Mutations in a minibinder designed against a DUF2185 domain-containing protein

The target was a DUF2185 domain-containing protein.

Target sequence: MSNDWAFAEPQTHAVVTLKQITEGEAPILLVFHEKSDGDWLFLDGGPFSVEEASLVPFQTIATLDPSIVELAKLPPGWTAKRSARGEPWQCSPSKELPEA

Starting binder sequence: STSEQKFMIKIVKAFIRQLDLNPDLAKYFSDEFEDFLEEFKEEPADNNPEARELYEELLERLKQ

The predicted pose of the binder on its target:
């Protein structure tokens, strides 16, 4: 049995996503790799409430949508977005957030 | 708790990121969102300079 995990963070690393994504109701269309503490955000680009935000293991996201493996080299401080599942990722530097 | 405050900070970052790409999403935020903002202001933002700056950045985006 081989471990083909492509990301620098371990499979158990907690990442932010939305309940609609983990429940299969919405696609992952917007991804942020934040500079702080290896934070990753996996979002659908639509509105969400606080209750819908969740932390899940990184491997949960990769299982739900294996295409995120294409972002394994997305640097900290970068954004990836796409118009629909199956479309190419468009990557760019993220707008700088204040640092304390 | 500290872990709850860290999660709240991550939620605020997610809101800021989405608003930077789609400012029109601000119109979908509810009174329940206002309750979250007040809680964030009273704890993470009051005790943590990074969280205070994020709070102010979020308010800037919501003015639109």
């Amino acid at each position: 049995m081989s471990n083909d995990w492509a990301f620098a963070e371990p499979q158990t690393h907690a990442v932010v996503t939305l309940k609609q994504i983990t429940e299969g109701e919405a696609p992952i269309l917007l991804v942020f790799h934040e500079k702080s503490d290896g934070d990753w955000l996996f979002l659908d680009g639509g509105p969400f409430s606080v209750e819908e935000a969740s932390l899940v293991p990184f491997q949960t996201i990769a299982t739900l949508d294996p295409s995120i493996v294409e972002l394994a080299k997305l640097p900290p401080g970068w954004t990836a977005k796409r118009s629909a599942r199956g479309e190419p990722w468009q990557c760019s530097p993220s707008k700088e957030l204040p640092e304390a | 708790s500290t872990s709850e405050q860290k999660f709240m900070i991550k939620i605020v970052k997610a809101f800021i990121r989405q608003l930077d790409l789609n400012p029109d999403l601000a119109k979908y935020f509810s009174d329940e969102f206002e309750d979250f903002l007040e809680e964030f202001k009273e704890e993470p933002a009051d005790n943590n300079p990074e969280a205070r700056e994020l709070y102010e950045e979020l308010l800037e985006r919501l003015k639109q």

The structures and binding effects described here, however plausible, were computed rather than measured.

In the first variant, the binder mutations Ala14→Met and Leu21→Ile left the predicted hold on the target tighter than that of the starting design. In helix 1, Ala14 had touched only target Leu43, whereas Met14 also reached Val16, Leu18, Leu41, Phe48 and Ala53. Ile21 kept the contacts of leucine with target Leu30 and Phe32. Filling the hydrophobic pocket was the likelier source of the gain, although neither mutation was tested alone. This variant became the running best.

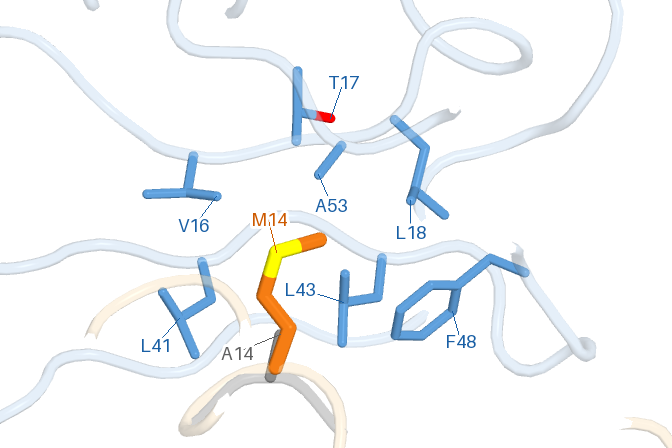
Ala14→Met, with the old side chain in gray, the new one in orange, and target residues including Val16, Leu43 and Phe48 in blue. Here and below, any dashes link polar atoms that lie close in one sampled model; the text follows the consensus of the predictions, so the two can differ.

The modelled interaction with the target suffered in the Phe15→Glu, Leu25→Tyr variant. Glu15 stayed against target Phe48 but lost Val50, placing a charge on a nonpolar surface. In helix 2, Tyr25 retained target Pro47 and exchanged contact with Gly46 for a hydrogen bond to the Phe48 backbone. The cost of desolvating glutamate may have outweighed that bond, and neither mutation was kept.

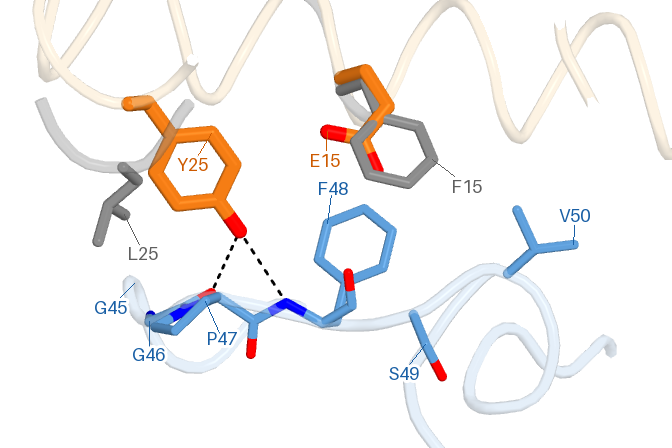
Leu25→Tyr and Phe15→Glu beside target Gly46, Pro47, Phe48 and Val50.

The computed effect of Asp20→Gly, Leu25→Ala and Glu57→Lys on binding was strongly unfavorable. Gly20 gave up the salt bridge to target Lys95, and Ala25 no longer reached target Gly46 or Pro47. In helix 3, Glu57 had rested on target Leu97 and Pro98, but lysine only grazed Glu96. Each site of this rejected variant thus lost contact, and glycine may also have destabilized helix 1.

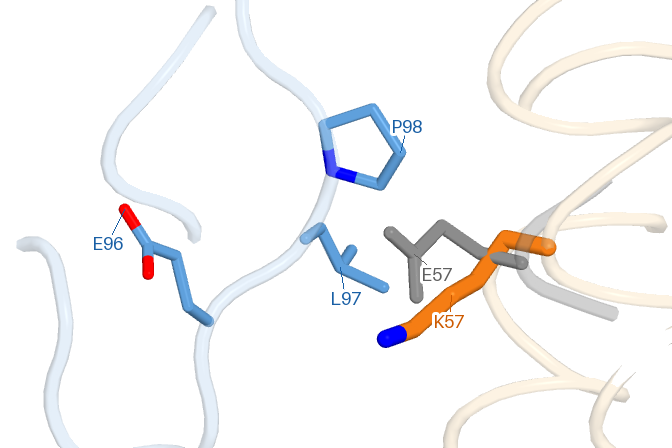
Glu57→Lys with target Glu96, Leu97 and Pro98.

Predicted binding after Asp20→Gln and Lys41→Arg was weaker, and the running best stood. Gln20 formed hydrogen bonds with target Lys95 and the Glu96 backbone but, being neutral, could not maintain the salt bridge to Lys95. Binder position 41 made no stable target contact with either side chain, so the lost charge pair was the more plausible cause.

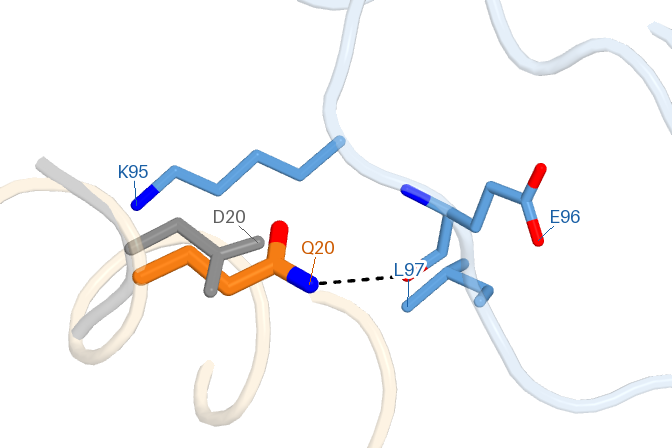
Asp20→Gln near target Lys95, Glu96 and Leu97.

With Arg61→Ser, modelled binding came out weaker than for the running best. Arg61, in helix 3, had only brushed target Lys95, Glu96 and Leu97, and serine made no lasting contact. Binder Ile21 also parted from target Phe32. These small changes did not clearly explain the result, and arginine was retained.

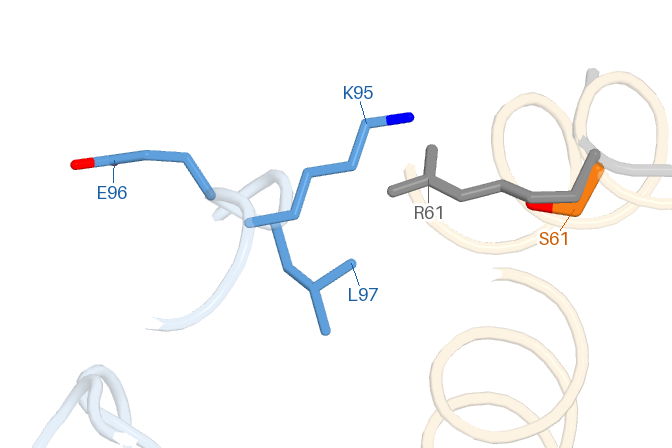
Arg61→Ser alongside target Lys95, Glu96 and Leu97.

Met14→Leu, Tyr28→Arg and Glu57→Met loosened the predicted hold on the target relative to the running best and were discarded. Leu14 remained in the hydrophobic pocket but lost target Leu18 and Ala53. Arg28 still lay on target Pro47, and Met57 on target Leu97 and Pro98. Branched leucine may have fitted the pocket less well than the longer, flexible methionine, although its effect was not isolated.

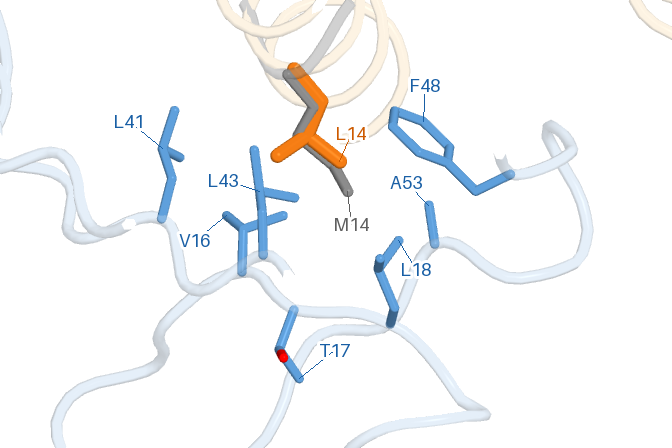
Met14→Leu among target Val16, Leu18, Leu41, Leu43, Phe48 and Ala53.

The computed interaction between the target and the Arg17→Pro, Glu50→Ala variant suffered greatly. Arg17 had contacted target Phe32 and Leu97, formed a salt bridge with Glu34 and donated a hydrogen bond to the Lys95 backbone. Proline preserved only the Phe32 contact and, lacking an amide hydrogen, probably disturbed helix 1. Ala50 still touched target Ala100, which pointed to position 17 as the main liability. The pair was dropped.

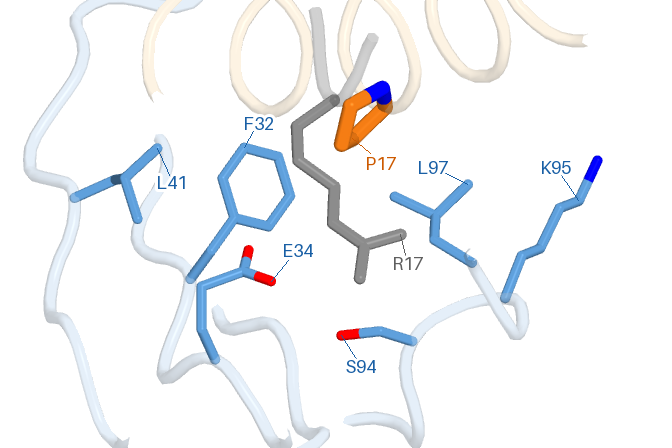
Arg17→Pro with target Phe32, Glu34, Lys95 and Leu97.

For Ile16→Phe and Gln18→Leu, the predicted effect on binding was highly unfavorable. Phe16 added target Pro98 to the existing Leu97 contact. Leu18 kept target Gly45 and Phe48 and gained Leu43, but lost the hydrogen bond to the Gly45 backbone. Either a nonpolar group beside that backbone or crowding by the new ring could have offset the added contacts. Neither mutation was carried forward.

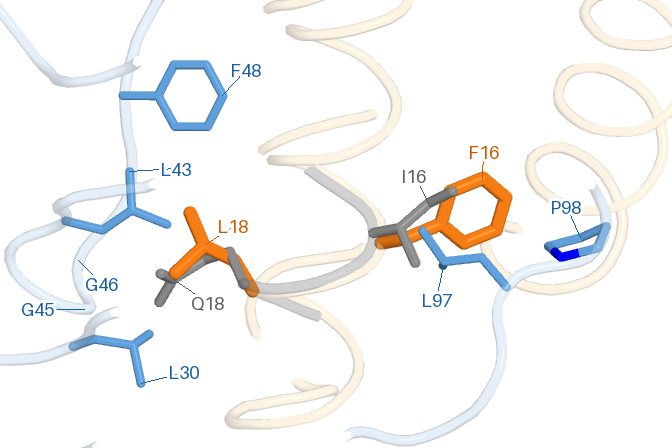
Gln18→Leu and Ile16→Phe with target Leu43, Gly45, Phe48, Leu97 and Pro98.

Binding after Gln18→Glu and Glu53→Leu was predicted to be about the same, so the running best was unchanged. Glu18 preserved the hydrogen bond to the target Gly45 backbone and gained Leu43, but sat near the like charge of Asp44. Leu53 extended its contact from target Pro98 to Glu99 and Ala100. Repulsion and extra packing may have cancelled.

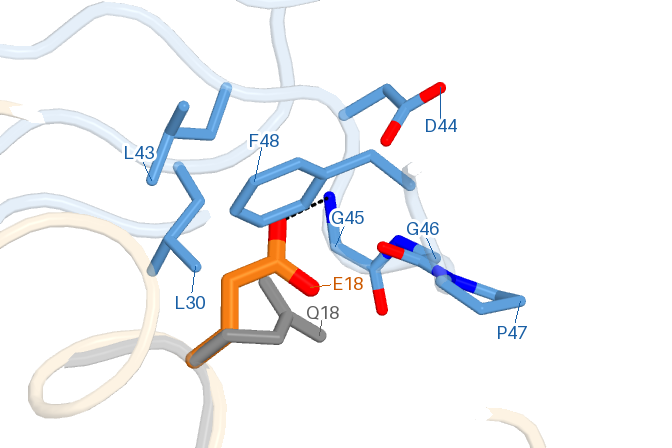
Gln18→Glu near target Leu43, Asp44, Gly45 and Phe48.

With Leu25→Gln, Phe36→Pro and Glu50→Ala, computed binding came out far weaker than for the running best. Gln25 left target Gly46 and Pro47 for Phe48, hydrogen bonding to its backbone. Pro36 lost target Val50, and Ala50 lost target Ala100. A proline within helix 2 was a likely contributor, but the three effects could not be separated, and all were rejected.

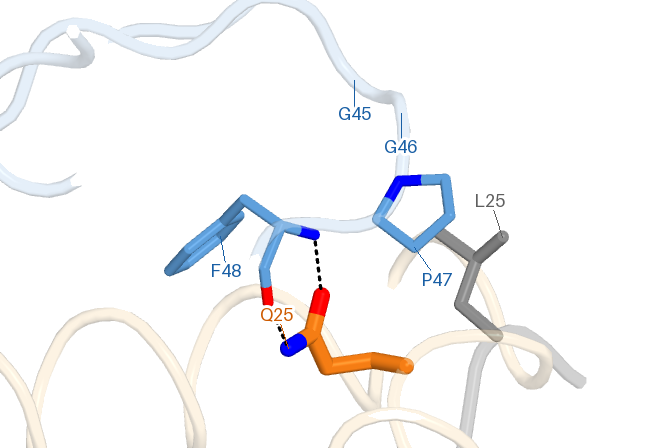
Leu25→Gln beside the target loop from Gly45 to Phe48.

Lys10→Trp and Ile11→Met left the modelled hold on the target much looser than that of the running best. Trp10 kept target Val16, Asp39 and Leu55 and added target Ala14, but a hydrogen bond replaced the salt bridge to Asp39. Met11 touched target Val50 and Ala53, as isoleucine had. The lost charge or the bulk of the indole may have been responsible, and the variant was set aside.

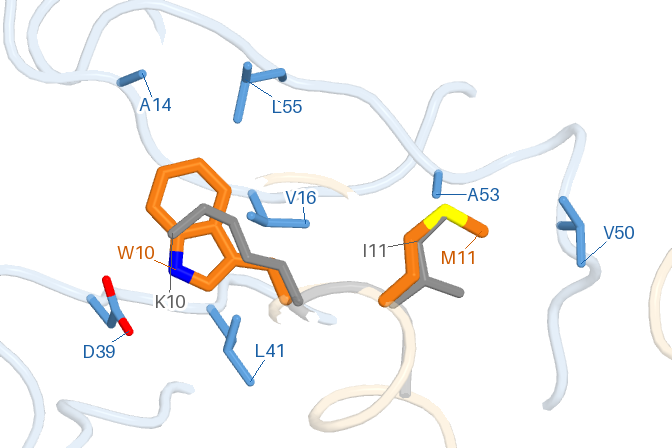
Lys10→Trp and Ile11→Met with target Val16, Asp39, Val50, Ala53 and Leu55.

In the Ile21→Tyr, Tyr28→Arg, Phe36→His variant, the predicted interaction suffered. Tyr21 retained target Leu30 but traded Phe32 for Gly45 and Lys81, and the neighboring binder Asp20 lost its salt bridge to target Lys95. Arg28 stayed on target Pro47, while His36 kept target Val50 and added a hydrogen bond to Glu51. Disruption around position 21, or greater polarity in helix 2, could have accounted for the decline. None of the three was adopted.

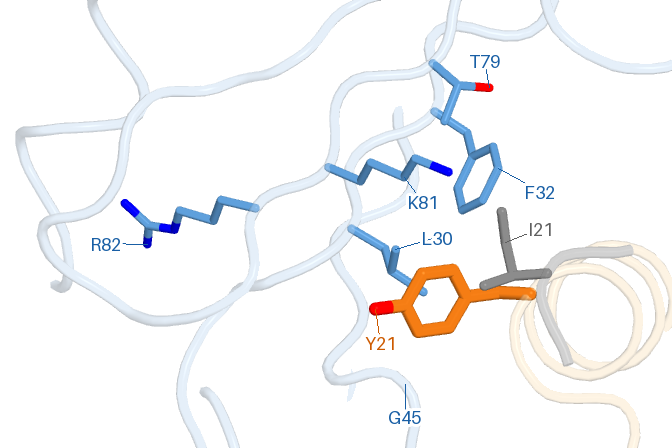
Ile21→Tyr with target Leu30, Phe32, Gly45 and Lys81.

The computed effect of Phe15→Met alone on binding was favorable. Phe15 had lain against target Phe48 and Val50, whereas methionine only skimmed Phe48, so its own contacts did not explain the gain. However, binder Tyr28 and Phe29 now reached target Phe48, and binder Gln18 reached target Leu43, although some contacts elsewhere were lost. The slimmer side chain may have let helix 2 settle against the target loop. Met15 joined Met14 and Ile21 in the running best.

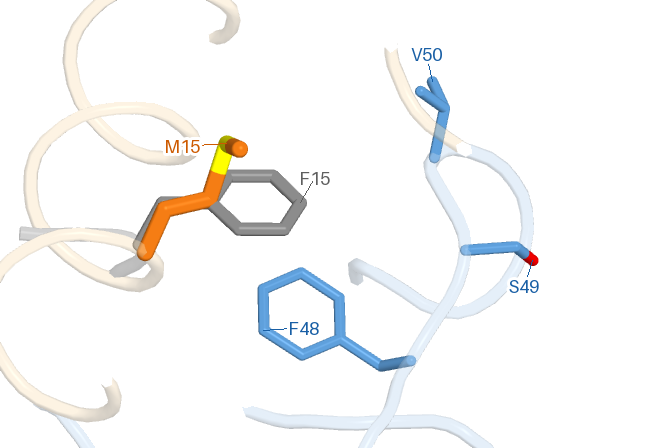
Phe15→Met beside target Phe48, Ser49 and Val50.

Modelled binding after Phe36→Tyr was weaker, and phenylalanine was kept. Both rings contacted target Val50, and no other contact changed to account for the difference. The added hydroxyl may have paid a desolvation cost without finding a partner on the target.

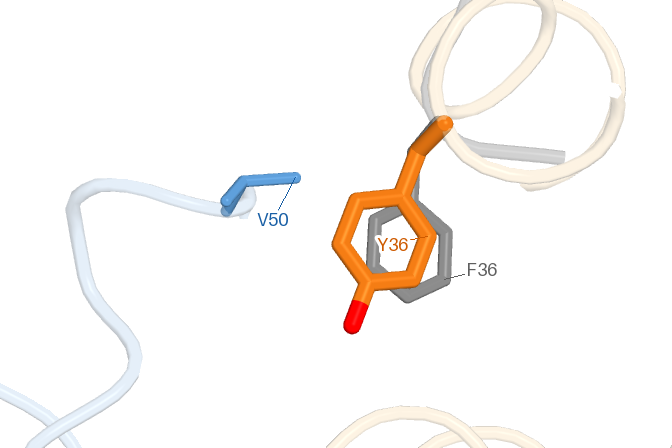
Phe36→Tyr next to target Val50.

With Phe7→Trp, Gln18→Thr and Glu50→Tyr, predicted binding came out stronger than for the running best. Trp7 presented a larger ring to the same target residues, Ala53, Ser54 and Leu55. Thr18 still touched target Gly45 but gave up Leu43 and the hydrogen bonds to the Gly45 and Gly46 backbones, which were evidently dispensable here. Tyr50 kept target Glu99 and Ala100 and added Pro98 and a hydrogen bond to Ser36. The aromatic residues plausibly supplied the gain, though none of the mutations was isolated. All three entered the running best.

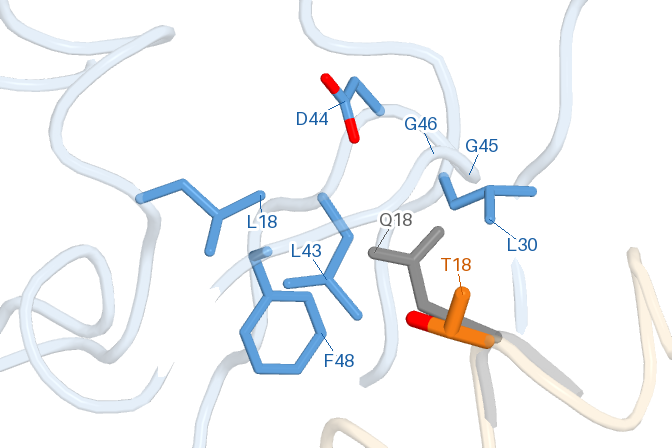
Gln18→Thr near target Leu43, Gly45 and Gly46.

Tyr28→Phe and Glu53→Lys left the predicted hold on the target about as it was, and were not retained. Phe28 covered target Pro47 and Phe48 as tyrosine had, and Lys53 maintained contact with target Pro98. Unless their effects cancelled, neither the hydroxyl at position 28 nor the sign of the charge at position 53 mattered much.

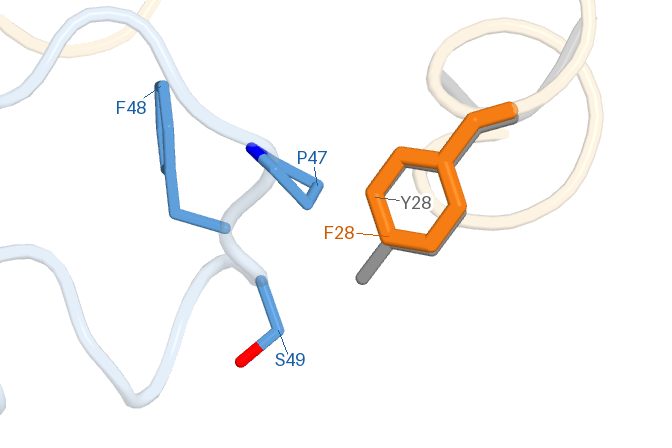
Tyr28→Phe with target Pro47, Phe48 and Ser49.

The modelled interaction between the target and the Ile11→Lys variant was essentially unaffected. Lysine touched target Ala53 as isoleucine had, presumably through its aliphatic stem. Binder Phe29 lost target Pro47 and binder Phe36 lost target Val50 without evident cost. Ile11 remained in place.

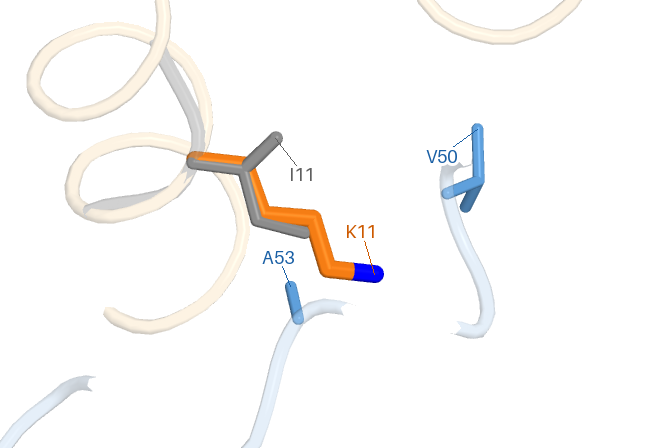
Ile11→Lys near target Val50 and Ala53.

The best design overall carried Phe7→Trp, Ala14→Met, Phe15→Met, Gln18→Thr, Leu21→Ile and Glu50→Tyr. Its predicted binding was far better than that of the starting design, and its interface was modelled with confidence.

Final binder sequence: STSEQKWMIKIVKMMIRTLDINPDLAKYFSDEFEDFLEEFKEEPADNNPYARELYEELLERLKQ

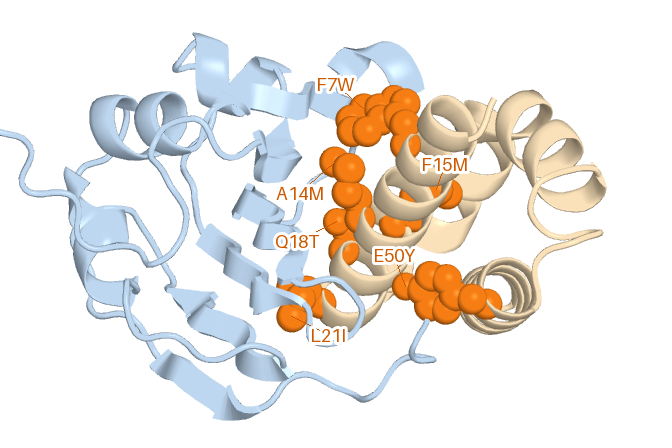
The final complex, with the target in pale blue, the binder in pale orange and the side chains that differ from the start as orange spheres.

Taken together, the predictions favored a helix 1 that combined a hydrophobic center with complementary charges. Methionine suited binder position 14, in the pocket lined by target Val16, Leu18, Leu43, Phe48 and Ala53, and was preferred to phenylalanine at position 15, the only gain traced to a single mutation. Around this center, binder Lys10 and Lys13 paired with target Asp39, binder Arg17 with target Glu34, and binder Asp20 with target Lys95. The favored combinations also placed tryptophan at position 7, a small polar threonine at 18 and an aliphatic isoleucine at 21.

In helix 2, the predictions favored Leu25 and an aromatic residue at 28 over the target loop around Pro47, and phenylalanine rather than tyrosine at 36. In helix 3, they favored Tyr50 against the C-terminal tail of the target and retention of Arg61. Binder positions 11 and 53 tolerated lysine. The predictions argued against proline or glycine in the helices, glutamate at 15, and removal of the charges at 10, 17 or 20, although each of these was tested only alongside other mutations.